Nanobody design against a Lactobacillaceae HTH merR-type domain-containing protein

The target, possibly one domain of the full protein: MAYSIGQVAEKTGLSSYTLRYYDKEGLMPFVHRGNGGRREFTENDMDFVDLISCLKETGMSLKEIRDFVKYVNGRQYYFGRTISYV

The starting nanobody (VHH): QVKLEESGGGLVQAGGSLRLSCAASGRLDEYQSVGWFRQTPGKERELVAAIVFIGDITHYADSVKGRFTISRDNAKSTVYLQMNSLKPEDTAVYYCAARLPFNLRRYWGPGTQVTVSS

Structure prediction before any mutation:
Amino acid sequence: MAYSIGQVAEKTGLSSYTLRYYDKEGLMPFVHRGNGGRREFTENDMDFVDLISCLKETGMSLKEIRDFVKYVNGRQYYFGRTISYV
Amino acid sequence: QVKLEESGGGLVQAGGSLRLSCAASGRLDEYQSVGWFRQTPGKERELVAAIVFIGDITHYADSVKGRFTISRDNAKSTVYLQMNSLKPEDTAVYYCAARLPFNLRRYWGPGTQVTVSS
Repeated sequence: MAYSIGQVAEKTGLSSYTLRYYDKEGLMPFVHRGNGGRREFTENDMDFVDLISCLKETGMSLKEIRDFVKYVNGRQYYFGRTISYV
Repeated sequence: QVKLEESGGGLVQAGGSLRLSCAASGRLDEYQSVGWFRQTPGKERELVAAIVFIGDITHYADSVKGRFTISRDNAKSTVYLQMNSLKPEDTAVYYCAARLPFNLRRYWGPGTQVTVSS
């Protein structure tokens, strides 16, 4: 299932402005773009966005968050509490 | 209902150590993060240390890095702040705060006083 940036905003409680800011700053390199160029978020991507917002609140710099995202990106099958396999 | 309760505060001499505890309702794996904040009169609360439970990611304010350690005990549903090499500047009310997944709201404990004397 793919989610729009507006649906991600509703789920996470973040504004669409904040999500676009995250994207502009390279915090969401994992998000795929569909045929129309629109961002398509998976459920795992939404968990990842929620985690990024939490890291920002802890006072981590953008650089630290980018480094974290790169580190875990290939290992995120168990990002959240329960993971459904497709 | 998220419920947090700090303990372990008190009076300690400079150079001493203290361990704060934050007892959380439910299981820690239901939380996204817990952080410790402190506040002195006339100032805003400042982050001291935080743990993000996915991946056990910890972060510390520069002023406490190397002296304070945040940790957890899942069995007791408790997050700790070990404070070593305490300075008078560390005197404050210390609060724990928690976040749930997909929820920007922070839930706060009532706070515990830490006083570091010269």

The site is largely helical. It includes the target's acidic E43, D47, D50 and E57, its nonpolar L51, C54, L55, M60 and F68, and the stretch from K11 to L14. Numbering is sequential along each chain rather than by an antibody scheme, and all changes are in the binder. The structures and outcomes are model predictions, and none has been tested experimentally.

In round 1, variant F102W with L104N, both in CDR3, shows a predicted loss in affinity against the starting design. Neither version can be placed reliably on the target, so contacts offer no explanation.

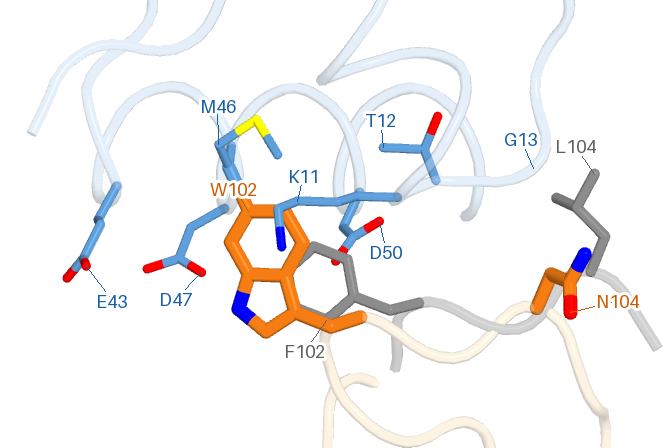
F102W and L104N near target T12, M46 and D50, with old side chains gray, new ones orange and target residues blue. Throughout, dashed lines are the polar contacts of just the one model drawn; some don't hold up in repeat predictions, and the text doesn't count them.

Round 2 sets I57M in CDR2 and P101Y in CDR3 against the starting design, which keeps the advantage in predicted binding. Again there is no dependable structure to interpret.

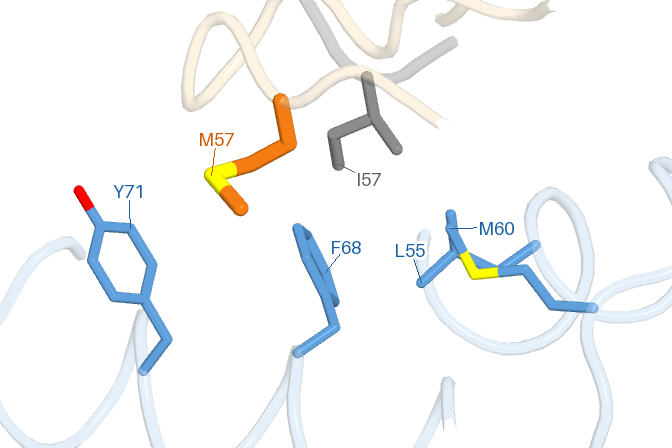
I57M with target L55, M60, F68 and Y71.

With H59I in CDR2 and F102N in CDR3, in round 3, modelled binding appears diminished. The binder's position remains uncertain, and the starting design stays.

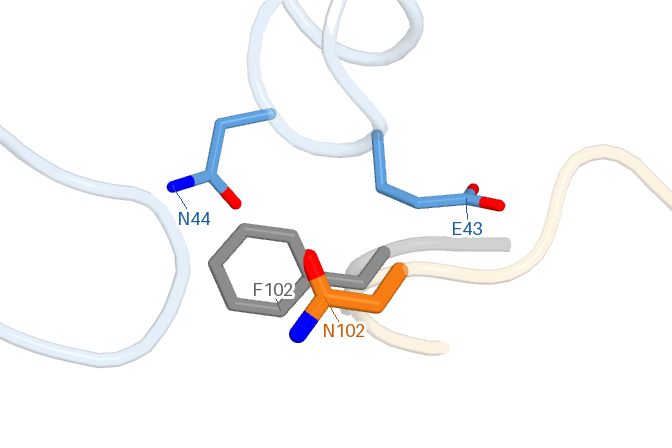
F102N near target E43 and N44, with the old binder overlaid on the new pose.

In round 4, variant G55V with H59Q, both in CDR2, shows a predicted gain in affinity. The binder now has a defined position: V55 rests against target L51, F68 and Y77, and Q59 against target T58 and M60. Valine plausibly fills a hydrophobic patch that glycine cannot, although the two changes are not tested apart. Both are carried forward in the best design so far.

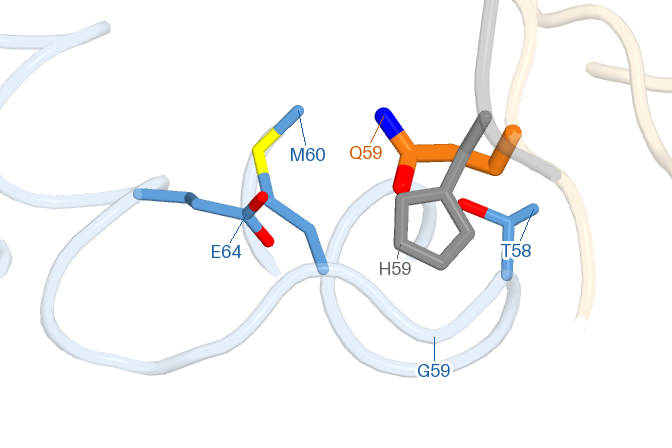
H59Q with target T58, G59, M60 and E64.

Round 5 compares Q32K in CDR1 and V55W with the best design so far, and the variant falls far behind in predicted binding. Q32 had hydrogen-bonded to target D50 and lain against C54, while the variant has no reliable placement. Lysine may not reproduce that bond, or tryptophan may be too large for the patch that holds V55.

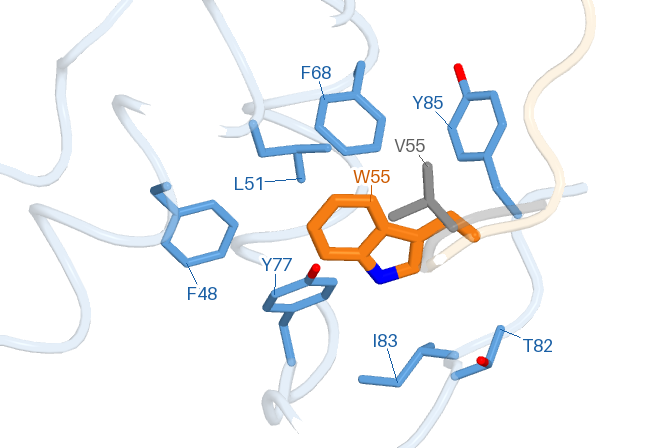
V55W overlaid on the earlier pose, near target L51, F68 and Y77.

With Q32W and the CDR2 change V52W, in round 6, modelled binding appears greatly diminished. Both original residues meet target C54, with V52 also reaching L55, and the variant no longer docks convincingly. Two bulky rings probably crowd this helix face, and the glutamine that bonded to target D50 is gone.

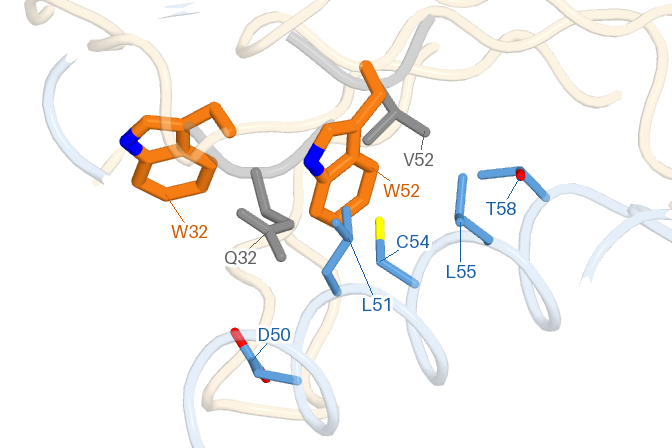
V52W and Q32W overlaid on the earlier pose, near target D50, C54 and L55.

In round 7, variant R99S with F102E, both in CDR3, shows a large predicted loss in affinity. R99 had formed salt bridges with target D50 and E57 and a hydrogen bond to S53. F102 had lain across target K11, T12, M46, D47 and D50. The variant's placement is uncertain, but removing a positive charge and adding a negative one likely suits this acidic surface poorly.

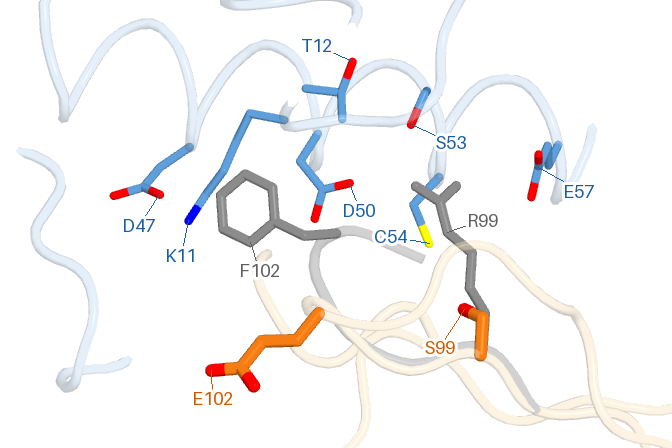
F102E and R99S overlaid on the earlier pose, near target D47, D50 and E57.

Round 8 sets D56E in CDR2 and R99S against the best design so far, which holds the predicted advantage in binding. The variant has no settled position. D56 had no lasting contact with the target, so losing the R99 salt bridges is the likelier cause.

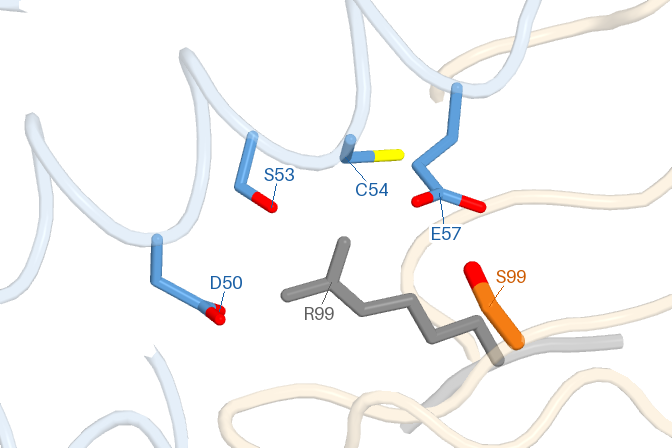
R99S with target D50, S53, C54 and E57.

With I57M and F102E, in round 9, computed binding appears much weaker. I57 had nestled among target L55, M60, F68 and Y85, and the variant cannot be positioned with confidence. Glutamate may be repelled by target D47 and D50 even with R99 present, and flexible methionine may fit less snugly than isoleucine.

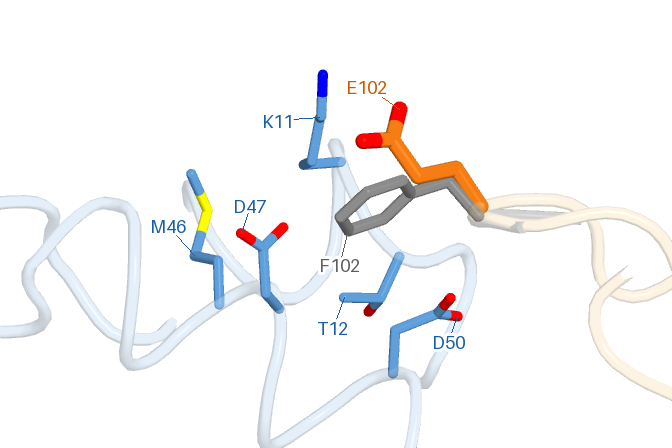
F102E overlaid on the earlier pose, near target M46, D47 and D50.

In round 10, variant I54T in CDR2 with L104M shows essentially no change in predicted affinity, and is not kept. I54 only grazes target L51 and the loop from G80 to I83, and threonine retains just the light touch on L51. M104 meets target G13 and L14 as leucine does. Both positions seem to allow some variation.

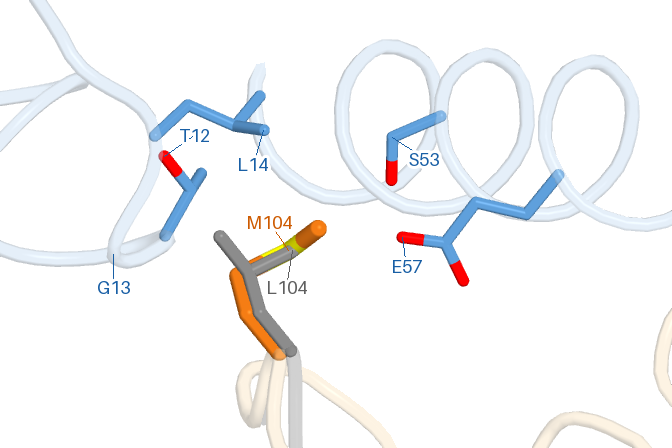
L104M with target T12, G13 and L14.

Round 11 compares R99K and F102H with the best design so far, which leads by a wide margin in predicted binding. The variant lacks a trustworthy bound structure. Lysine keeps the charge but may not span target D50, S53 and E57 as arginine's broad guanidinium group does. Histidine, smaller and more polar than phenylalanine, could also be responsible.

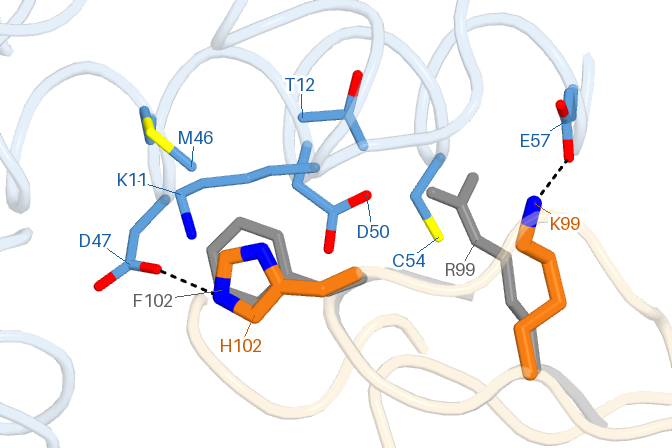
F102H and R99K with target M46, D47, D50 and E57.

With I57L and P101G, in round 12, modelled binding appears sharply diminished. P101 had only brushed target D50, yet the variant loses its defined placement. Glycine may loosen CDR3, or leucine's different branching may fit poorly among target L55, M60, F68 and Y85.

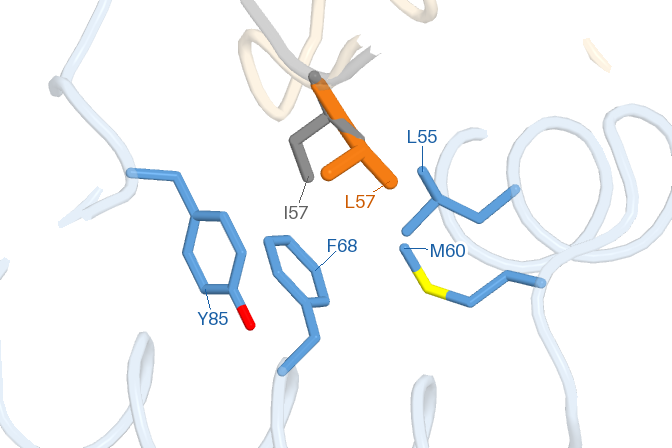
I57L overlaid on the earlier pose, near target L55, M60, F68 and Y85.

In round 13, variant V52I with I54S shows about the same predicted affinity, and is set aside. I52 keeps valine's contacts with target C54 and L55, and S54 only skims target L51, Y77, F79 and R81. Binder I57 loses its contact with target M60, with no evident net cost.

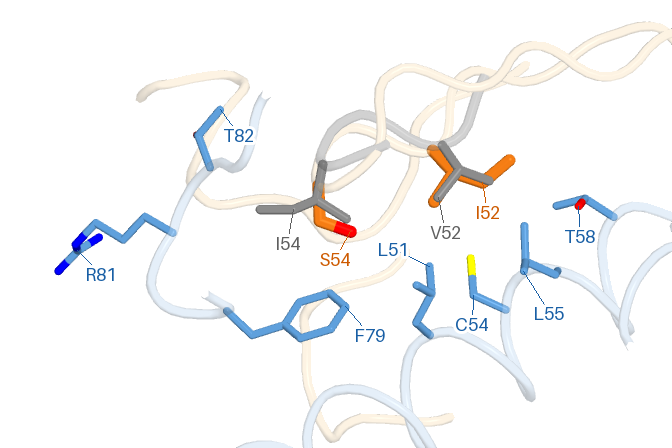
I54S and V52I with target L51, C54, L55 and R81.

Round 14 sets I54V and L104V against the best design so far, and the predicted advantage in binding goes to the variant. V54 lightly touches target L51 and no longer reaches the G80 to I83 loop, while V104 still lies against target G13 and L14. Smaller side chains may settle more easily, but the contacts do not explain the gain. Both changes are carried forward.

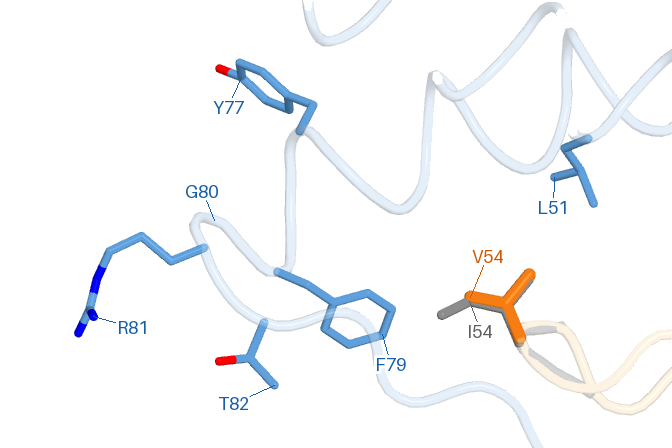
I54V with target L51, Y77, R81 and T82.

With P101K and F102R, in round 15, modelled binding appears greatly enhanced. Where phenylalanine had laid an uncharged ring beside acidic residues, R102 forms salt bridges with target E43 and D47 and a hydrogen bond to the E43 backbone. It keeps the contact with target M46 and its own backbone hydrogen bond to D50. Binder V104 also gains a backbone-to-backbone hydrogen bond with target T12. K101, like proline, only brushes target D50, so arginine looks the main contributor, though lysine's charge or a freer backbone may help. Both changes join the best design so far.

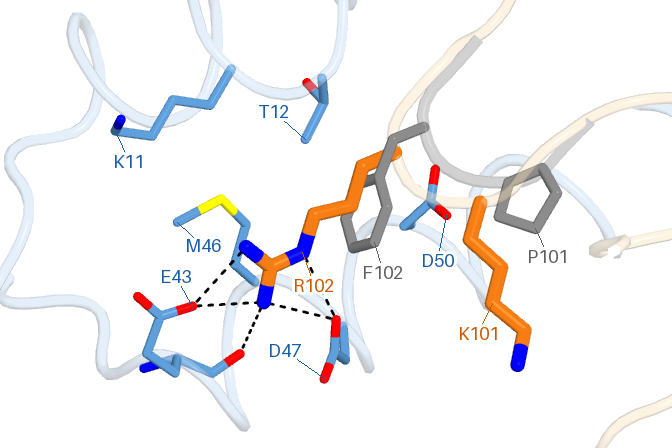
F102R and P101K with target E43, M46, D47 and D50.

In round 16, variant R99Y with R106K, both in CDR3, shows a large predicted loss in affinity. Y99 leans on target C54 and E57, but the salt bridges to D50 and E57 and the hydrogen bond to S53 disappear, as does the bond between binder V104 and target T12. Either residue at 106 scarcely reaches target E57, which points to position 99 as the probable cause.

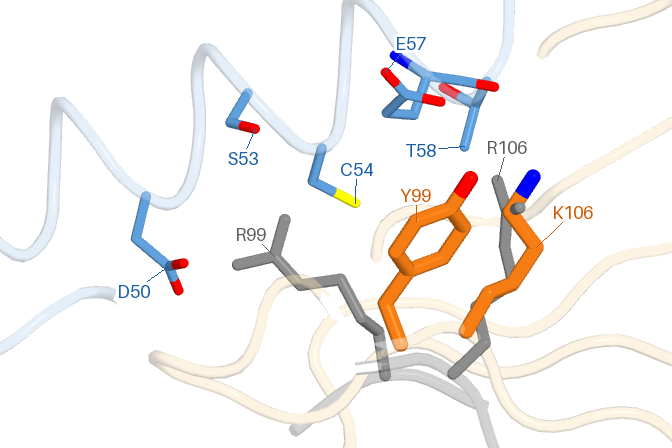
R99Y and R106K with target D50, S53, C54 and E57.

Round 17 compares S33Q in CDR1 and R99F with the best design so far, which keeps a large advantage in predicted binding. The variant has no clear placement. Phenylalanine cannot replace arginine's polar bonds, and glutamine may crowd a spot where S33 just reached target C54.

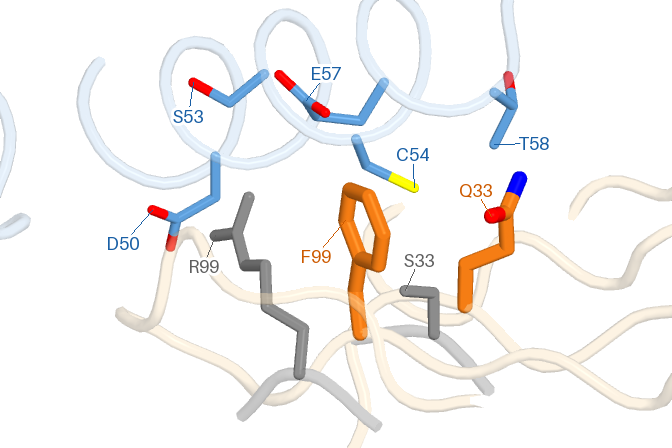
R99F and S33Q with target D50, S53, C54 and E57.

The best design overall comes from round 15 and carries I54V, G55V, H59Q, P101K, F102R and L104V. It is predicted to bind far better than the start, with moderate confidence in the modelled interface.

Its sequence: QVKLEESGGGLVQAGGSLRLSCAASGRLDEYQSVGWFRQTPGKERELVAAIVFVVDITQYADSVKGRFTISRDNAKSTVYLQMNSLKPEDTAVYYCAARLKRNVRRYWGPGTQVTVSS

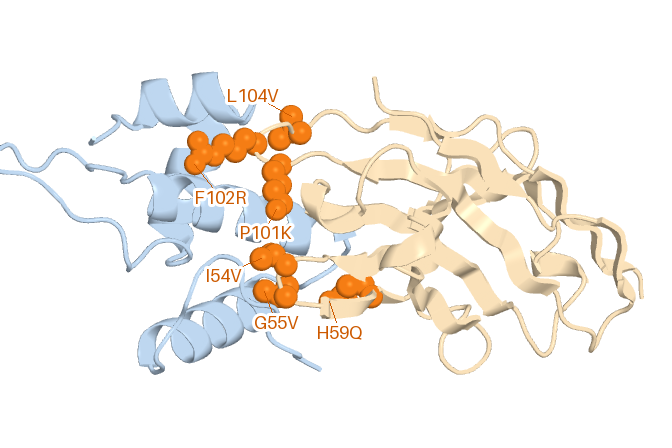
The whole final complex, with the target pale blue, the binder pale orange and side chains that differ from the start as orange spheres.

The predictions favor a binder that meets the target's acidic residues with two CDR3 arginines: R99 for target D50, S53 and E57, and R102 for target E43 and D47. Binder Q32 adds a hydrogen bond to target D50. On the nonpolar surface they favor compact aliphatic side chains in CDR2: valine or isoleucine at 52 for target C54 and L55, V55 for target L51 and F68, and I57 for target M60, F68 and Y85. Binder L47, A50 and Q59 gather around target T58. Binder positions 54 and 104 are more forgiving, with valine at both the preferred combination tried.

The predictions argue against replacing R99, since variants with serine, lysine, tyrosine or phenylalanine there all fare worse. They also disfavor glutamate at binder position 102, tryptophan at 32, 52 or 55, glycine at 101, and leucine or methionine at 57. Every change comes paired with another, so these preferences for single positions remain inferences.